Interviewer: The target is a bacterial DUF3368 domain-containing protein, and its site spans several helices and neighbouring loops.

Its sequence is: MPEVVISDSSCLIALTNAGHLGILHKVYGVIITTPEVVAEYGLEVPEWIHVRSPKDSSLTERFSAQVDPGEASAIALAMEIEGSVLILDDWSARRLAADLSLPHTGTVGVLLKAKALGVIPFIAPILNDLERVQFRLSPGIIRASLRLAGE

The starting 71-residue minibinder is: RRAAFTPEEREVLAEMKRHFPPFAEEILREFAALKRDPAAFSFDEAEFFSPEEEEEFDRLLDRFLDAYESQ

Modelled complex:
Amino acid sequence: MPEVVISDSSCLIALTNAGHLGILHKVYGVIITTPEVVAEYGLEVPEWIHVRSPKDSSLTERFSAQVDPGEASAIALAMEIEGSVLILDDWSARRLAADLSLPHTGTVGVLLKAKALGVIPFIAPILNDLERVQFRLSPGIIRASLRLAGE
Amino acid sequence: RRAAFTPEEREVLAEMKRHFPPFAEEILREFAALKRDPAAFSFDEAEFFSPEEEEEFDRLLDRFLDAYESQ
């Protein structure tokens, strides 16, 4: 079954700034986000990024005490869509998703999947591009990512 | 690849949980997901990590991968 992917703004911003937003399209096809994420992203989204609000706005309000509004809305939407996977990079958002038993990955996970699917031949150049645009990765995370990719 | 952790992997995870108690459940969930699918790797170090905590986490992550790759 195709995976329903719900992205927060961090991944969209990082990949856009690095010149690699198209990877999301190639890996996942259509992805979903929320109006709050689009507001944080601050740019026009391509047609393959669909914008949806969670039906239960009270969840978004509740989660906003712990995470940013885009993250809160994305997590609230994930609660309503069985089989969805969140793309989250921030610790507080990932912890909330984990406490709610919501599947999630991050920007590095997107790159690892892209390589596994043959969408990109190497993750290393893209990791370099991400560092150039201030998407923070520790030396250890970079090493782990390259090891997992077989580079 | 089986989702079960090997003894060597469990030893490293136990040390991680001891060094990072607020993250213990997250660590287990993330590494369990990694065991099933390497593309599930998605750690971003917590904004709360001091430089010293970051170094220790990175060292333990290297040790986990040493054990993981030895299978």

How do they meet?

Designer: Binder aromatics gather around target Trp91, hydrophobic side chains cover target Ile141, Ala144 and Leu148, and acidic ones face the target's arginines. Every structure and outcome here is a computed prediction, not a laboratory measurement.

Interviewer: Does the first candidate, E26D with D66E, hold the target more tightly?

Designer: Seemingly not; its predicted grip stays similar. In binder helix 2, Asp26 keeps touching target Trp91 and adds a salt bridge to Arg95. In helix 3, Glu66 loses the bridge to target Arg147. These effects may cancel, and the starting design remains the incumbent.

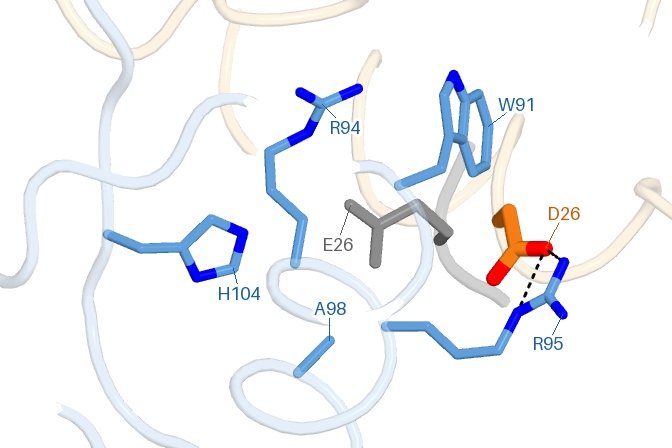
E26D, with the old side chain gray, the new one orange, and target residues including Trp91 and Arg95 blue. In every panel, a dashed line is a polar contact in that particular model; the text goes by what most predictions agree on, which may be fewer bonds.

Interviewer: Does L65M sacrifice binding strength?

Designer: No, predicted strength improves. This helix 3 position gives up a backbone hydrogen bond to target Arg147 but now reaches Leu148 as well as Ala144 and Arg147. Flexible methionine may fit that surface better than branched leucine. This becomes the incumbent.

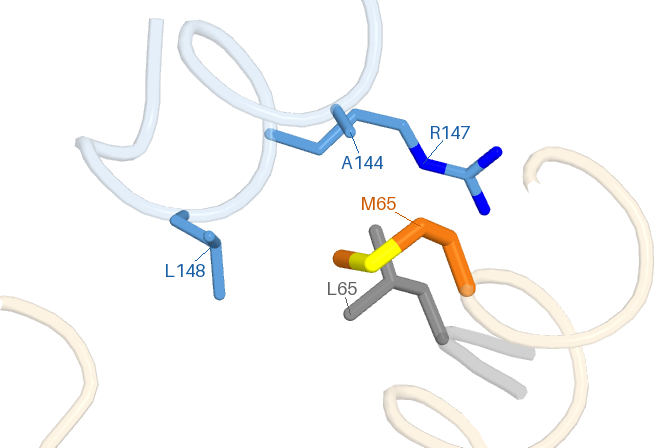
L65M beside target Ala144, Arg147 and Leu148.

Interviewer: Is binding worse or better with E54Y?

Designer: Far worse, as modelled. In helix 3, tyrosine still rests against target Ser138 but cannot replace glutamate's salt bridge to Arg136, suggesting that the charge matters. Glu54 stays.

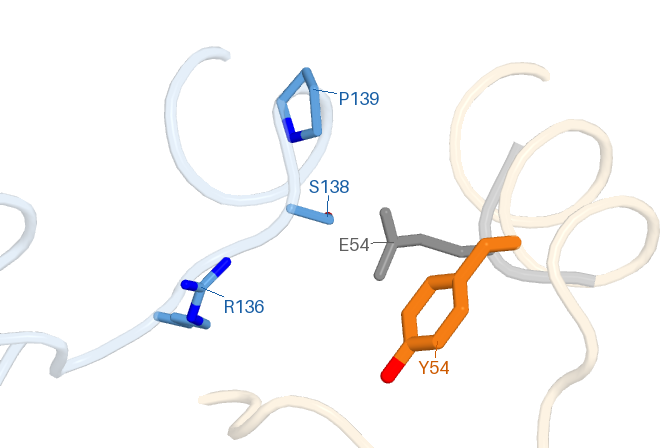
E54Y near target Arg136, Ser138 and Pro139.

Interviewer: Characterise the outcome of A40R with D44W.

Designer: Improved predicted binding. In the binder's loop, Trp44 lies against target Trp91, where aspartate made a backbone hydrogen bond. Arg40, like alanine before it, only grazes the target. Aromatic packing is a plausible cause, though neither substitution is isolated. Both join Met65 in the incumbent.

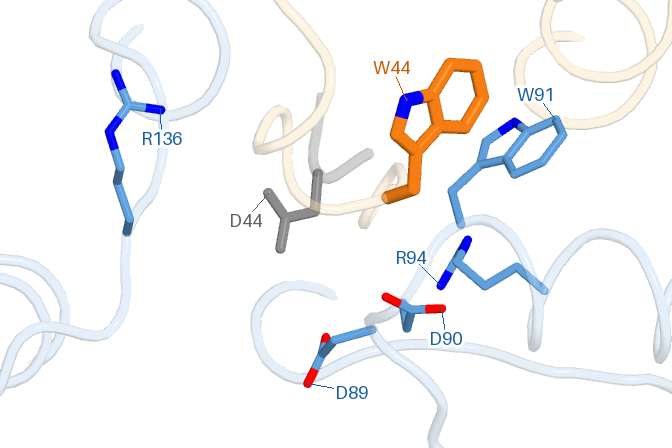
D44W among target Asp89, Trp91 and Arg94.

Interviewer: Does A39G tighten the hold?

Designer: Apparently not; the modelled grip is similar. Glycine loses this loop position's backbone hydrogen bond to target Thr105 and its contact with Lys113. Binder Phe41 picks up a bond to Thr105, perhaps compensating. The incumbent stands.

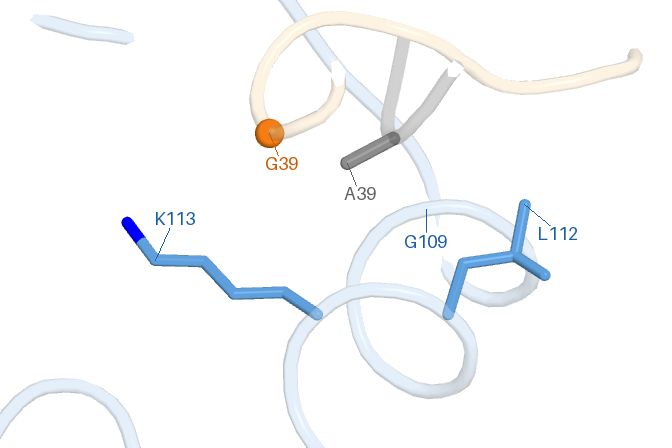
A39G near target Gly109, Leu112 and Lys113.

Interviewer: Does F23H cost binding strength?

Designer: Yes, predicted strength drops. Either ring at this loop position touches target Trp91, so the local contacts don't explain it. The more polar histidine may be a poorer packing partner here. Phe23 stays.

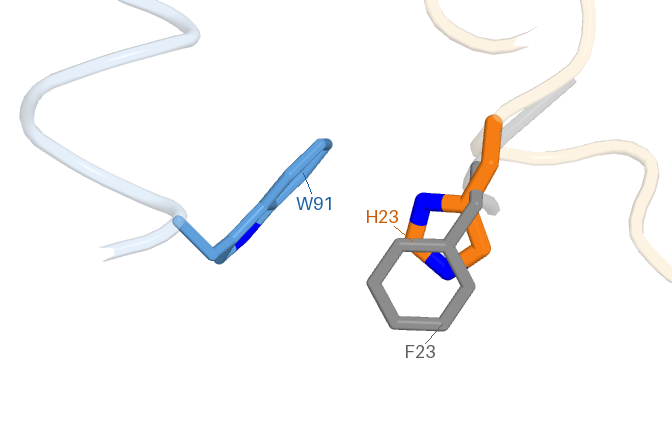
F23H beside target Trp91.

Interviewer: Is binding worse or better with W44Y and F48D?

Designer: Worse, by prediction. Both loop positions leave target Trp91: Tyr44 turns to target Arg94, and Asp48 finds no lasting partner. Thinning the aromatic cluster probably hurts, though the blame cannot be divided. Neither is kept.

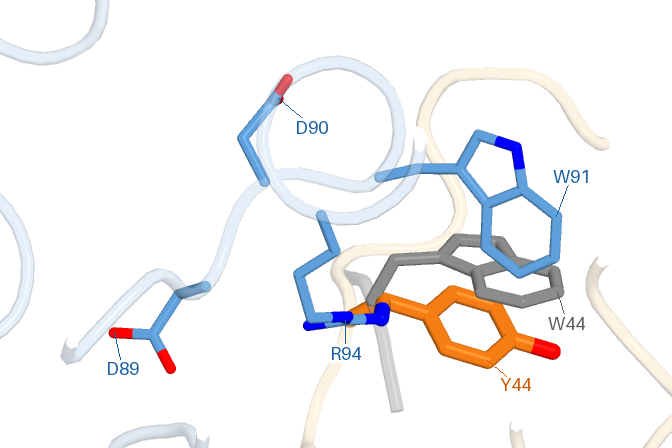
W44Y near target Trp91 and Arg94.

Interviewer: How would you characterise E45F with D62E?

Designer: Greatly impaired binding in the prediction. Binder Glu45 sits against target Asp89, with a hydrogen bond between their backbones, whereas Phe45 makes no stable contact. In helix 3, Glu62 keeps the bridge to target Arg143 and adds one to Arg147, which apparently cannot offset the disturbed loop. Both are dropped.

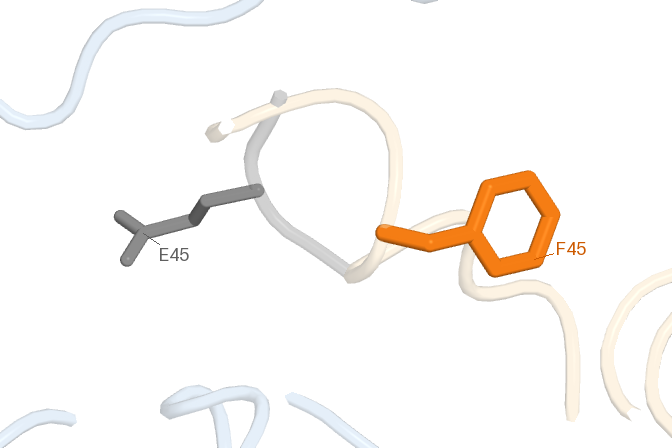
E45F, with the old binder laid onto the new pose and no target residue close enough to draw.

Interviewer: Does the F48G candidate hold on more tightly?

Designer: Seemingly not; its computed grip loosens. The contact with target Trp91 disappears, as does binder Glu45's backbone bond to target Asp89. Besides removing a ring, glycine may slacken the loop. Phe48 stays.

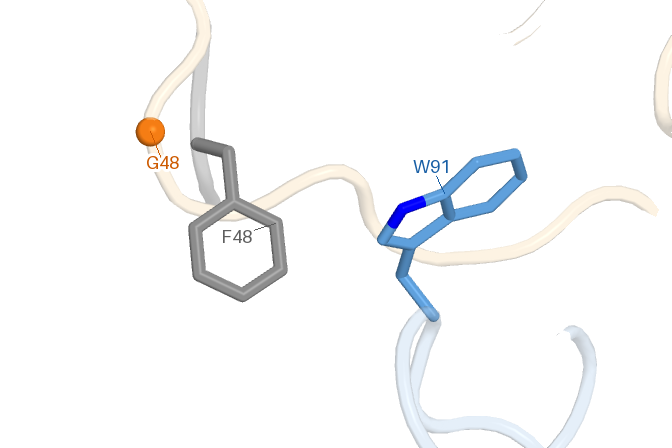
F48G near target Trp91.

Interviewer: Does F48H sacrifice strength?

Designer: No, predicted strength is roughly preserved. Histidine keeps phenylalanine's contact with target Trp91, suggesting that a polar ring can serve here, unlike at binder position 23. With no clear gain, the incumbent stands.

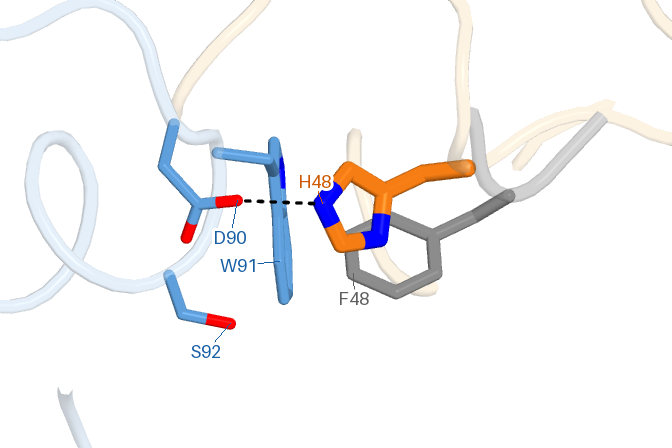
F48H beside target Asp90, Trp91 and Ser92.

Interviewer: Is binding worse or better with L34Q and W44K?

Designer: Much worse, as computed. In helix 2, glutamine loses leucine's contact with target Leu148, while Lys44 leaves target Trp91 for Asp89 and Phe135. Two hydrophobic contacts go together, and either loss could be responsible. Neither substitution is kept.

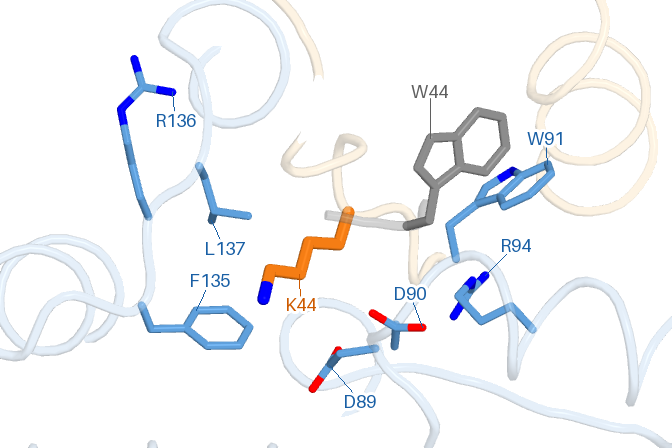
W44K among target Asp89, Trp91 and Phe135.

Interviewer: Characterise the result of F48E with F57M.

Designer: Impaired predicted binding. Glu48 still touches target Trp91, but offers a charged group in place of a flat ring. Met57 loses phenylalanine's faint contact with target Ile141. The other position 48 candidates make the missing ring a reasonable suspect, without clearing Met57. The incumbent stays.

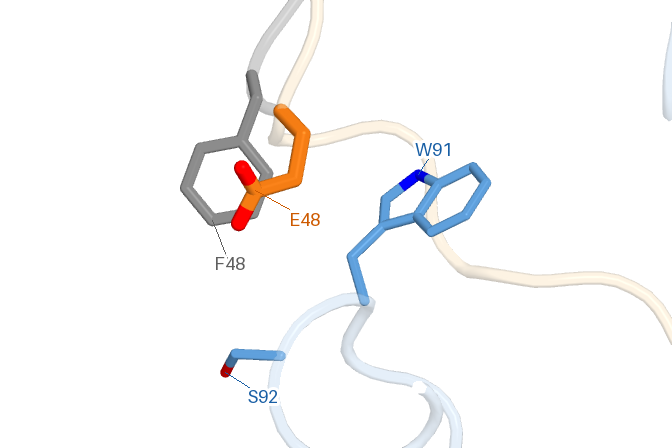
F48E beside target Trp91 and Ser92.

Interviewer: Does E54G with M65S give a tighter hold?

Designer: Seemingly not; predicted binding is far weaker, and the binder cannot be placed reliably. That leaves no new contacts to interpret. The pair removes side chains that engage target Arg136 and the Ala144 to Leu148 surface, and glycine may also destabilise helix 3. Both are discarded.

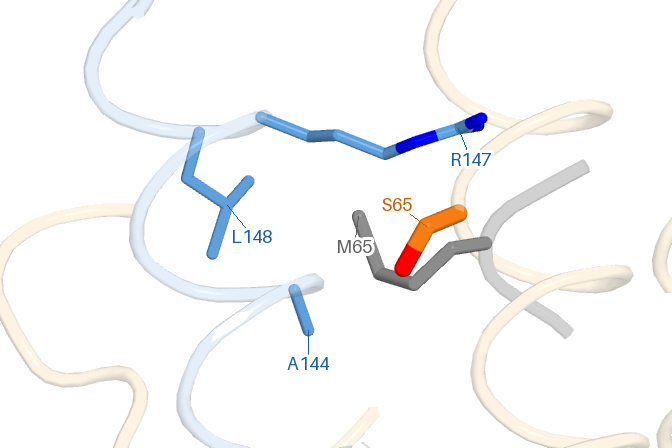
M65S with target Ala144, Arg147 and Leu148.

Interviewer: Does D58T give up binding strength?

Designer: Yes, modelled strength falls. In helix 3, threonine keeps the packing and hydrogen bond to target Gly140's backbone but loses the bond to Ser138. Aspartate's carboxylate seems better suited to linking both at the start of that target helix, and it stays.

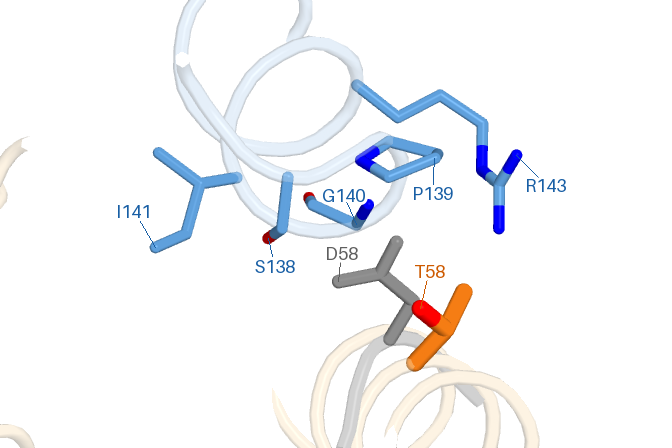
D58T near target Ser138 and Gly140.

Interviewer: Is binding worse or better when E26D accompanies E45F?

Designer: Worse, in the prediction. Asp26 keeps the incumbent's bridge to target Arg95 but loses its packing there and on Trp91. Phe45 touches target Trp91 at the expense of the Asp89 contacts. Both candidates with Phe45 fall behind, casting suspicion on it, though it never appears alone. Neither substitution carries forward.

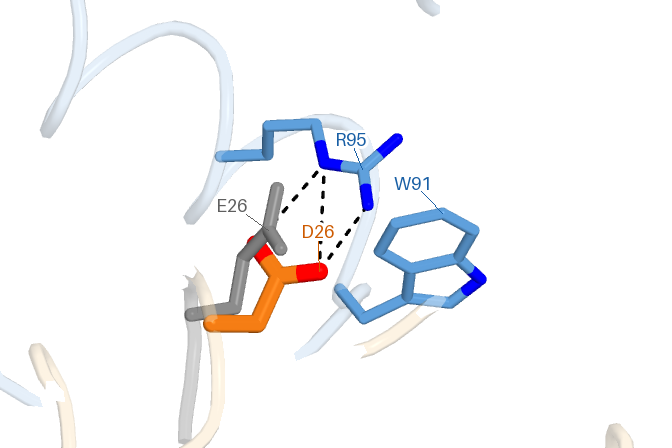
E26D beside target Trp91 and Arg95.

Interviewer: What is the binding outcome of L61Y?

Designer: Severely impaired, as predicted, with no trustworthy bound arrangement. Leu61 in helix 3 nestles against target Gly140, Ile141 and Ala144. Tyrosine may be too bulky where the helices approach so closely. Leucine stays.

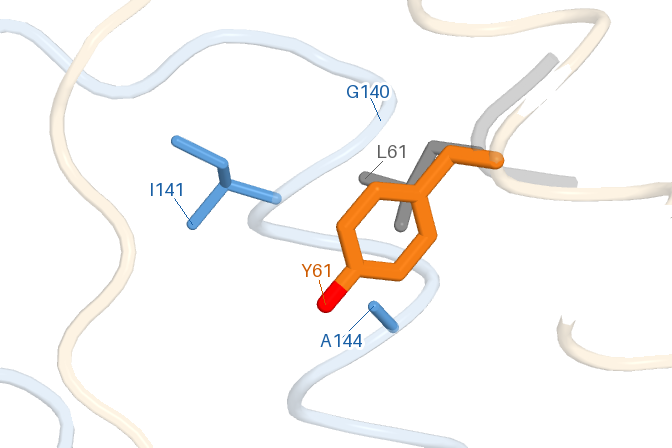
L61Y with target Gly140, Ile141 and Ala144.

Interviewer: Does S42L grip more firmly?

Designer: Apparently not; the predicted hold loosens. Leucine touches target Arg94, His104 and Thr105 but lacks serine's hydrogen bond to the Gly106 backbone. Neighbouring binder Phe41 also loses its backbone bond to target Gly109 and some packing, so serine may help seat the loop. It is retained.

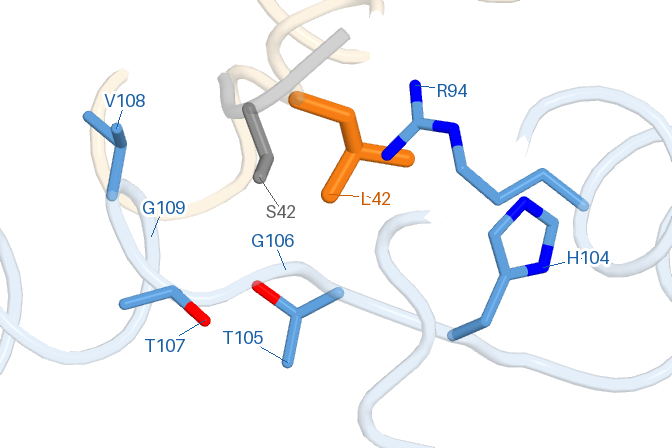
S42L among target Arg94, His104, Thr105 and Gly106.

Interviewer: Does W44F sacrifice strength?

Designer: Yes, computed strength declines. Phenylalanine still meets target Trp91, but its smaller ring may cover less surface. Farther away, binder Arg29 loses its bridge to target Asp99. Trp44 stays.

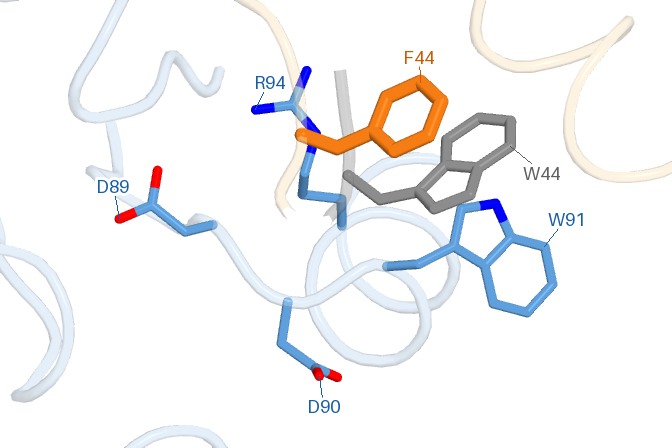
W44F near target Asp89, Trp91 and Arg94.

Interviewer: Which design is best overall?

Designer: The one carrying L65M, A40R and D44W. It is predicted to bind far better than the start, with a confidently modelled interface.

Its sequence is: RRAAFTPEEREVLAEMKRHFPPFAEEILREFAALKRDPARFSFWEAEFFSPEEEEEFDRLLDRFMDAYESQ

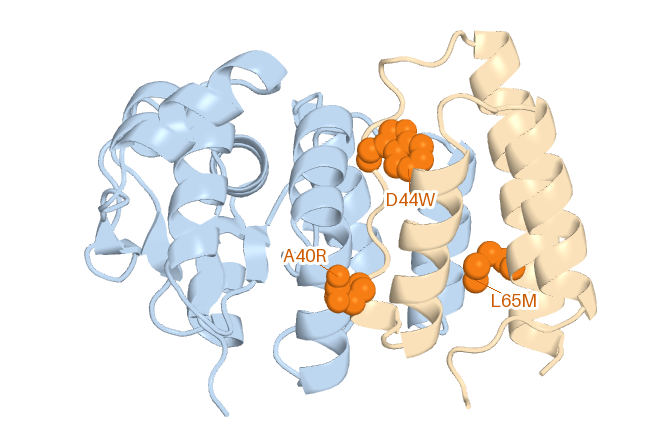
The final complex, with the target pale blue, the binder pale orange and the substituted side chains as orange spheres.

Interviewer: What does this target want from a binder?

Designer: The predictions favor rings around target Trp91: phenylalanine at binder position 23, tryptophan at 44, and phenylalanine or histidine at 48. Across target Ile141, Ala144 and Leu148, they favor hydrophobic cover from binder Leu34, Phe41, Leu61 and Met65, although Phe41's role rests on contacts alone.

They also favor specific polar partners: binder Glu54 for target Arg136, Asp58 for target Ser138 and Gly140, and Ser42 for target Gly106, with Glu45's backbone held against target Asp89. They argue against tyrosine at binder positions 54 or 61, stripping rings from the aromatic cluster, and trading the loop's hydrogen bonds for hydrophobic bulk.